# Designing an antibody Fv against a phage head-tail joining protein

Target, a phage head-tail joining protein: MLTINAPIFDIDGSEIIDDPDQSGLSQFGRRNSRVATLDGGASVNDFGYSDADRTLDIEWRPASRGQADNVARMVKAYSRLIVSCREGCFLGAPDQFTPGENTVHLRIFVERRLDQ

Starting Fv, with VH and VL each numbered sequentially: VH: EVQLQESGPSLVKPSQTLSLTCSVTGDSITYLEWSWIRKFPGNKLEYMGYIYYGGGTIYHPSLKSRISITRDTSKNQYYLQLNSVTTEDTATYYCARVYPGYWGQGTSVTVSS VL: DIVLTQSPATLSVTPGDSVSLSCRASQSVGSSLHWYQQKSHESPRLLIKYATTLQSGIPSRFSGSGSGTDFTLSINSVETEDFGMYFCQQSREEPATFGGGTKLEIK

All structures here are modeled, and every effect on binding is a prediction drawn from them, not a measurement.

## 1. VH Y53H/V98I

The starting Fv is the first baseline. Its VH Y53, in CDR-H2, rests against target M1, S84 and C85, while VH V98, in CDR-H3, touches target F9.

Predicted binding is weaker, and the mutant cannot be placed reliably on the target. Histidine offers less ring surface and isoleucine needs more room, but either change could be responsible. The baseline stays.

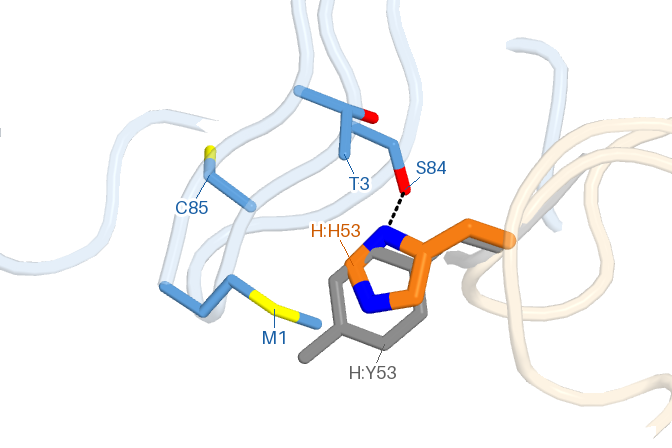
VH Y53H near target M1, T3, S84 and C85, with the old side chain gray, the new one orange and target residues blue. Dashes in these pictures mark polar contacts in a single prediction; only those that persist from model to model count as bonds in the text.

## 2. VH G56F, VL S91L

VH G56 in CDR-H2 grazes target C89, L114 and D115. VL S91 in CDR-L3 lies at the edge of target I8, F9 and Y78.

This mutant is a much poorer predicted binder, with no dependable binding geometry. Both changes put bulky hydrophobic groups where small residues already reach the target, so crowding is plausible. Neither is kept.

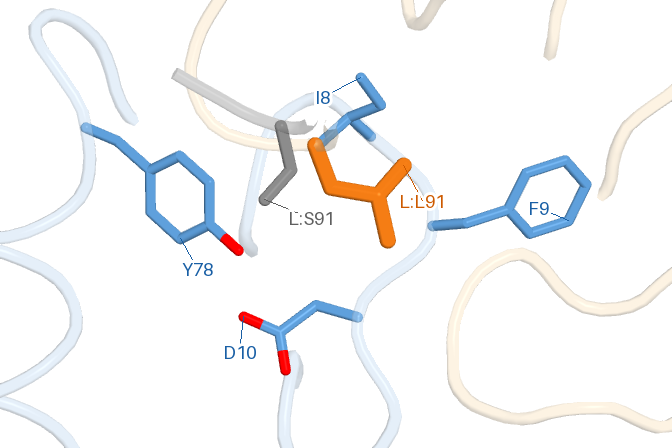
VL S91L, overlaid on the baseline pose, near target I8, F9, D10 and Y78.

## 3. VL Y50Q

VL Y50, in CDR-L2, hydrogen-bonds to target D10 and R73.

The change is predicted to be deleterious, and the complex becomes too uncertain to read. Glutamine can also form hydrogen bonds, but it is shorter and more flexible. The site probably needs a polar group held in place by a rigid ring, so tyrosine stays.

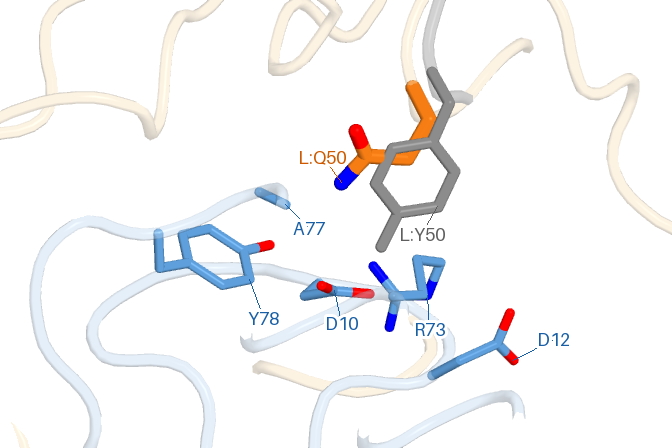
VL Y50Q, overlaid on the baseline pose, near target D10, D12 and R73.

## 4. VH G56Q/Y99N

VH G56 has only marginal contact with target C89, L114 and D115. VH Y99, in CDR-H3, lies along target I11, D12 and S14.

The pair gives weaker predicted binding and is dropped. One change adds a side chain and the other removes a ring, and without a trustworthy pose their effects cannot be separated.

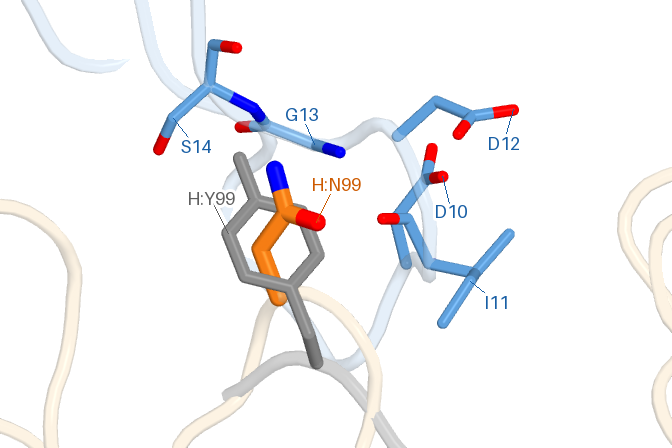
VH Y99N, overlaid on the baseline pose, near target I11, D12 and S14.

## 5. VH G56E/I58L, VL A96R

VH G56 sits close to target D115. Neither VH I58 in CDR-H2 nor VL A96 in CDR-L3 touches the target consistently.

Predicted binding is much weaker, no pose is convincing, and the baseline holds. The glutamate may be repelled by target D115, or the long arginine may not fit in place of alanine, but both are conjectures.

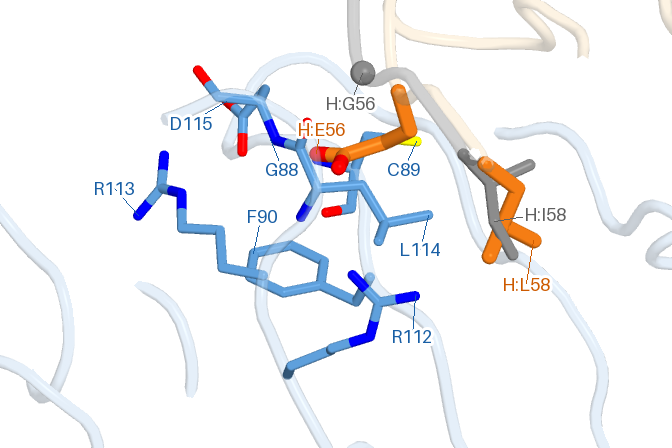
VH G56E/I58L, overlaid on the baseline pose, near target C89, R112, L114 and D115.

## 6. VH Y52R/Y53H/G54K

These changes rewrite a stretch of CDR-H2. VH Y52 covers target N5, I82 and C89, and VH Y53 covers target M1, S84 and C85. VH G54 skims target S84, C85, C89 and D115.

The set is predicted to be strongly deleterious and is discarded. Its placement is unresolved, but a largely uncharged patch probably suits tyrosine rings better than long, positive side chains that are costly to bury.

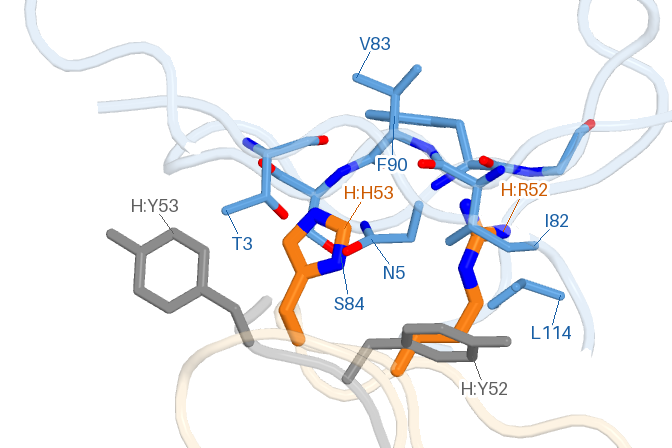
VH Y52R/Y53H, overlaid on the baseline pose, near target T3, N5, I82 and S84.

## 7. VH E33P

VH E33, in CDR-H1, touches target N5 and hydrogen-bonds to target S14.

The mutant is a better predicted binder and becomes the baseline. VH P33 rests against target S14 without that bond, while new hydrogen bonds join VH Y52 to the backbone of target A6 and VL Y50 to the backbone of target D12. Proline may stiffen the loop and let its neighbors settle, and it removes a negative charge facing an acidic region of the target. Giving up a hydrogen bond can evidently pay.

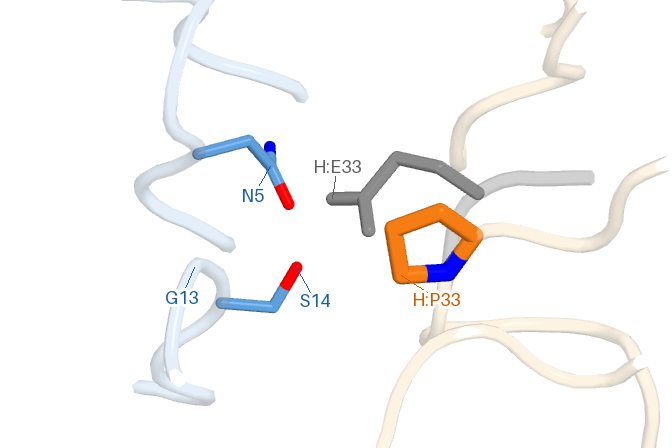
VH E33P near target N5, G13 and S14.

## 8. VH Y99N, VL S31T/S32Y

VH Y99 now contacts target I11 and D12. VL S31 and S32, in CDR-L1, have no lasting contact with the target.

Predicted binding is much stronger, and all three changes enter the baseline. VH N99 still touches target I11 and hydrogen-bonds to the backbone of target S14. VL Y32 reaches target A77, on a helix, while VL T31 remains out of contact. Target F9 gains VH S35 and VH A96 as neighbors and loses VL Q89, and VL K49 closes against target D12.

The smaller VH N99 may let the target loop sit deeper while VL Y32 widens the interface, though no change is isolated. VH Y99N was also in mutant 4, so its value may depend on context, or VH G56Q may have caused that loss.

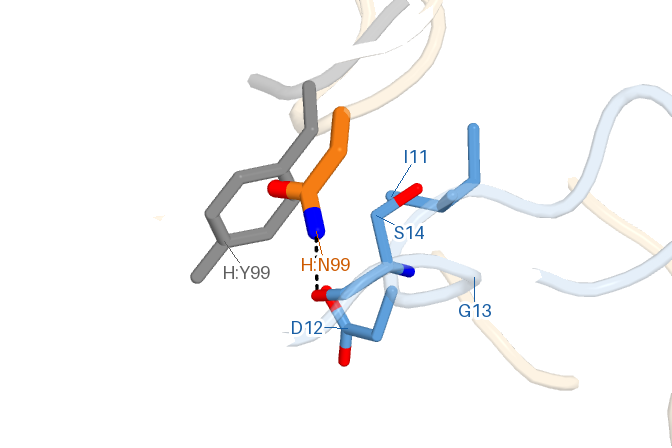
VH Y99N near target I11, D12, G13 and S14.

## 9. VH Y31I/P33V/G56A

In CDR-H1, VH Y31 spans target M1 and I16, and VH P33 meets target S14. VH G56 still just brushes target C89, L114 and D115.

The result is a far poorer predicted binder, and the baseline is unchanged. VH I31 keeps target M1 but loses I16, and VH V33 scarcely reaches target S14. VH A56 now contacts target L114, but VH I58 no longer does. Target F9 exchanges VH S35 and VH A96 for VL Q89 again.

Losing the ring's reach or proline's rigidity could explain this. So could the alanine, since every replacement of VH G56 has been in a weaker predicted binder, though never alone.

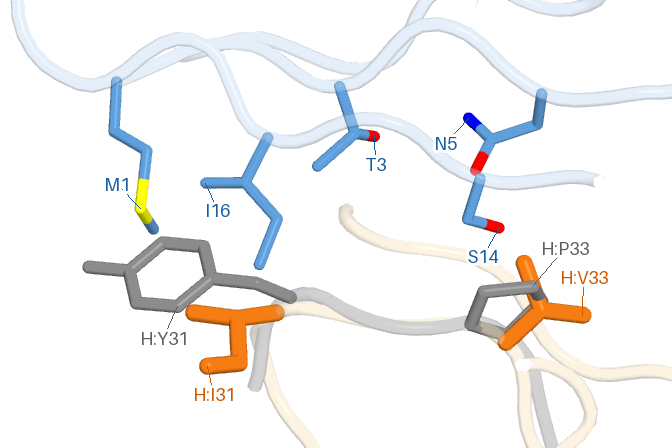
VH Y31I/P33V near target M1, S14 and I16.

## 10. VL Y50F

VL Y50 lies against target D10, D12 and R73, hydrogen-bonding to D10, R73 and the D12 backbone. The change removes only its hydroxyl.

Predicted binding weakens, so tyrosine is retained. VL F50 contacts target I11, D12 and R73, but the hydrogen bonds vanish, and VH A96 loses target F9. Together with mutant 3, this suggests that the charged site needs both the ring and its polar tip.

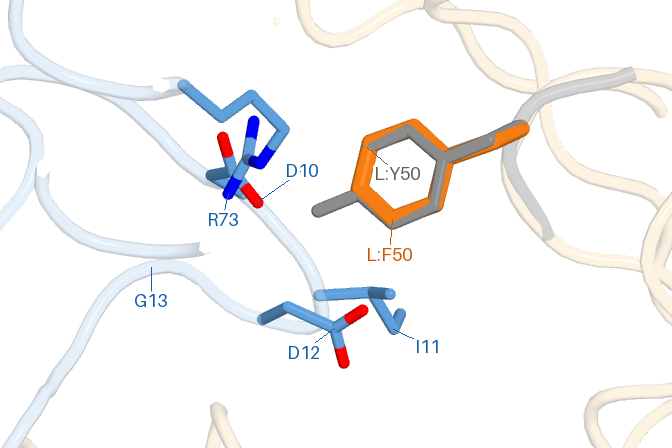
VL Y50F near target D10, I11, D12 and R73.

## 11. VH Y31G/N99P

VH Y31 bridges target M1 and I16. VH N99 touches target I11 and bonds to the backbone of target S14.

These changes are predicted to be deleterious and are not adopted. VH G31 only grazes target M1 and T3. VH P99 contacts target D12 and S14 but cannot donate a hydrogen bond.

Elsewhere, VH Y50 gains a bond to the backbone of target I8, the backbone bond to target S84 shifts from VH Y53 to VH G54, and VH V98 reaches target I11. These gains apparently do not offset the lost ring and amide, or the withdrawal of VH S35 and VH A96 from target F9.

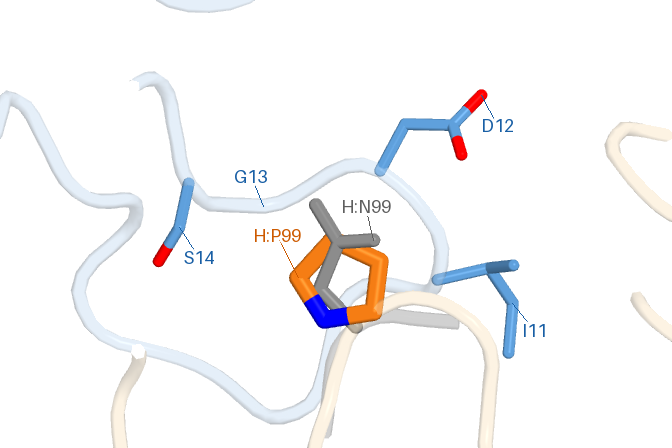
VH N99P near target I11, D12, G13 and S14.

## 12. VH L32F

VH L32, in CDR-H1, makes hydrophobic contact with target I16.

The change is predicted to be roughly neutral, and leucine stays. VH F32 touches the same target residue and nothing new, so its extra bulk seems to be tolerated but unused.

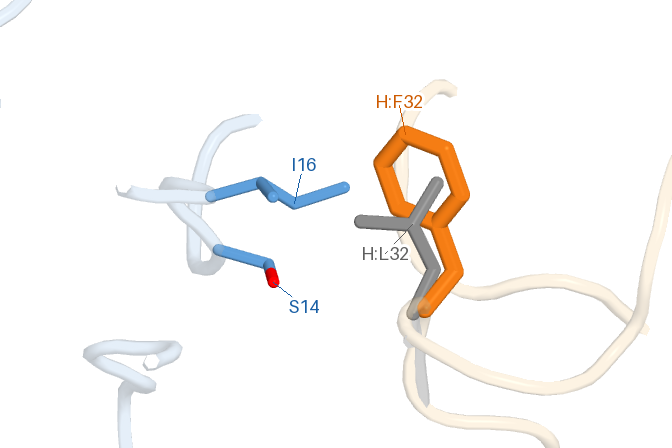
VH L32F near target S14 and I16.

## 13. VH G54I, VL E94A

VH G54 now has just a glancing contact with target D115. VL E94, in CDR-L3, lies against target P7 and I8.

Predicted binding is stronger, and this mutant becomes the baseline. VH I54 fits against target C85, G88, C89 and D115. VL A94 retains little contact with target P7 and I8, and VL Y32 extends to target Y78.

Isoleucine probably fills unused space over a mostly nonpolar surface, while alanine takes a charge away from two hydrophobic residues. Either or both may account for the gain.

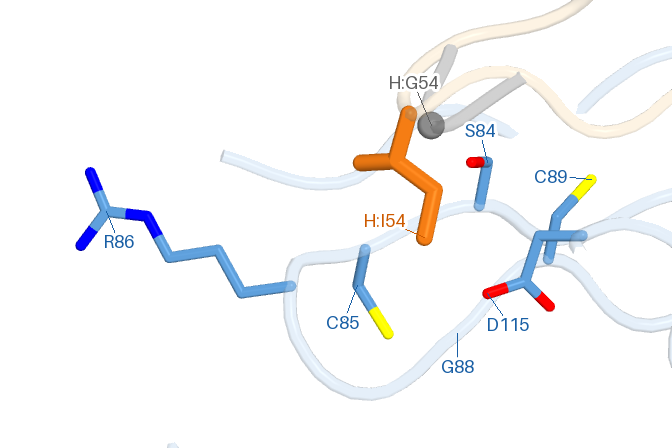
VH G54I near target C85, G88, C89 and D115.

## 14. VH G101Y, VL A94L

VH G101, in CDR-H3, is at the fringe of target F9 and I11. VL A94 lightly touches target P7 and I8.

This is a much poorer predicted binder, so both small residues remain. VH Y101 finds no stable contact, and VL L94 merely brushes target P7. VH S35 and VH A96 lose target F9, and VL Y32 loses target Y78. The added bulk seems to disturb the existing fit without supplying anything useful.

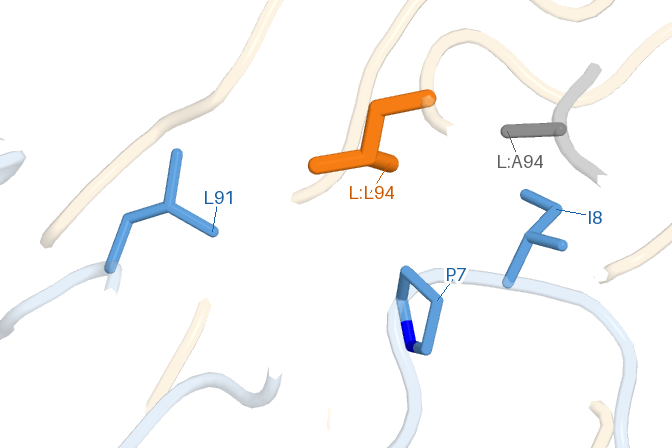
VL A94L near target P7 and I8.

## 15. VH Y53H/V98I

The changes of mutant 1 return on the current baseline. Here VH Y53 covers target M1, T3, S84 and C85, and its backbone bonds to S84. VH V98 touches target F9.

The pair is predicted to be strongly deleterious and is again dropped. VH H53 keeps most of those contacts and adds a bond to the backbone of target S84, but loses target C85. VH I98 still meets target F9, whereas VH A96 no longer does, and VL K49 packs less closely with target D12. Isoleucine may crowd target F9, but these modest shifts do not fully explain so large a loss.

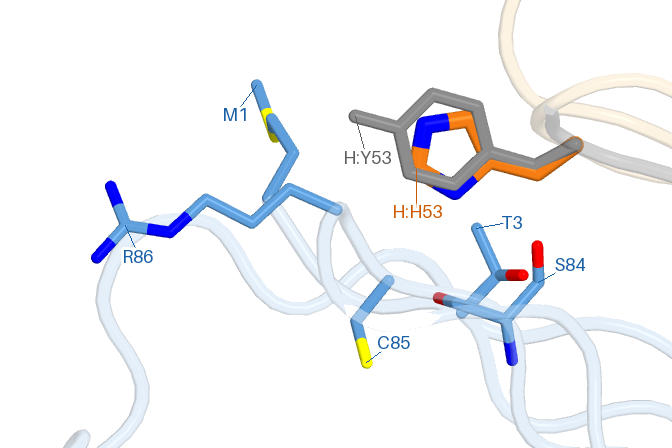
VH Y53H near target M1, T3, S84 and C85.

## 16. VH I54G/V98I, VL A96V

VH I54 contacts target C85, G88, C89 and D115. VH V98 touches target F9, and VL A96 touches target I8.

Predicted binding is far weaker, and the baseline stands. VH G54 retains only a faint contact with target D115. VH I98, VL V96 and VL Q89 all meet target F9, while VH S35 and VH A96 lose it. VH N99 gains contact with target I11 and D12, but VL Y32 loses a hydrogen bond to target R73. The likely costs are the emptied space at VH 54 and crowding around target F9, in unknown proportion.

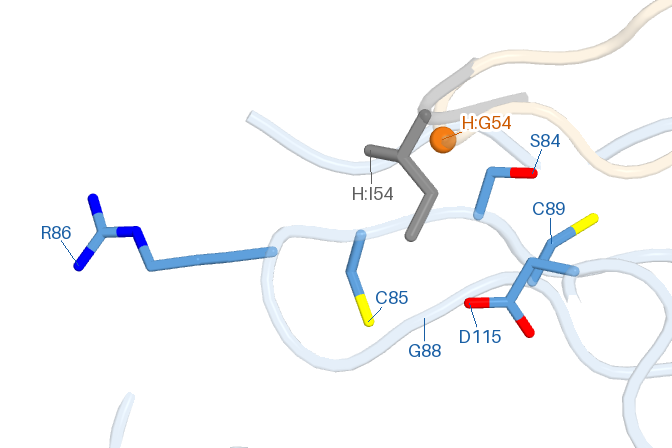
VH I54G near target C85, G88, C89 and D115.

## What the target wants from a binder

The best design is mutant 13, which carries VH E33P/G54I/Y99N and VL S31T/S32Y/E94A. It is a far better predicted binder than the starting Fv, and its interface is modeled with confidence.

Final Fv: VH: EVQLQESGPSLVKPSQTLSLTCSVTGDSITYLPWSWIRKFPGNKLEYMGYIYYIGGTIYHPSLKSRISITRDTSKNQYYLQLNSVTTEDTATYYCARVNPGYWGQGTSVTVSS VL: DIVLTQSPATLSVTPGDSVSLSCRASQSVGTYLHWYQQKSHESPRLLIKYATTLQSGIPSRFSGSGSGTDFTLSINSVETEDFGMYFCQQSREAPATFGGGTKLEIK

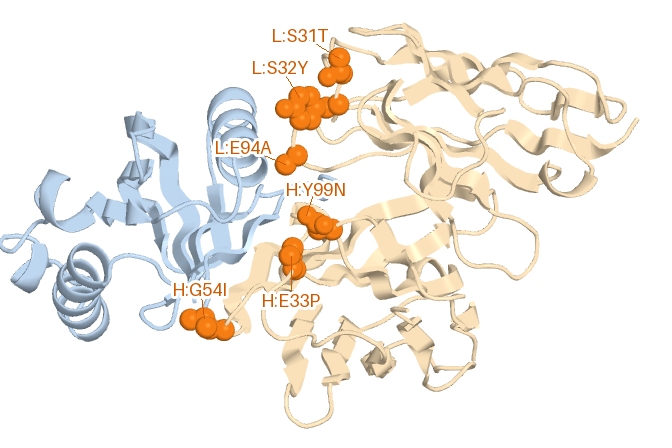
The final complex, with the target pale blue, the Fv pale orange and side chains that differ from the start as orange spheres.

The predictions favor a close fit around the target loop from I8 to D12. Target F9 is enclosed by the aromatic VH Y47 and Y50 and the compact VH S35, A96 and V98, while target I11 meets VL H34, L46 and K49. The charged residues call for polar partners: VL K49 forms a salt bridge with target D12, VL S91 bonds to target D10, and VL Y50 bonds to target D10 and R73. The case for tyrosine at VL 50 is the most direct, since it rests on single changes.

On the target's strands, the models favor rings and hydrophobic side chains: VH Y31 over target M1 and I16, VH Y52 over target N5 and I82, VH Y53 over target S84 and C85, and VH I54 beside target C89. Leucine or phenylalanine serves at VH 32. Near target S14, they favor proline at VH 33 and, less certainly, asparagine at VH 99. VL Y32 extends the interface to target R73, A77 and Y78.

The predictions argue against stripping the interface tyrosines from VH 31, 52 and 53 or VL 50, and against adding charge to CDR-H2. They also disfavor extra bulk at VH 56, 98 and 101 or VL 91 and 96, and prefer alanine at VL 94. Most of these cautions come from combined changes, so they are less certain for any one position.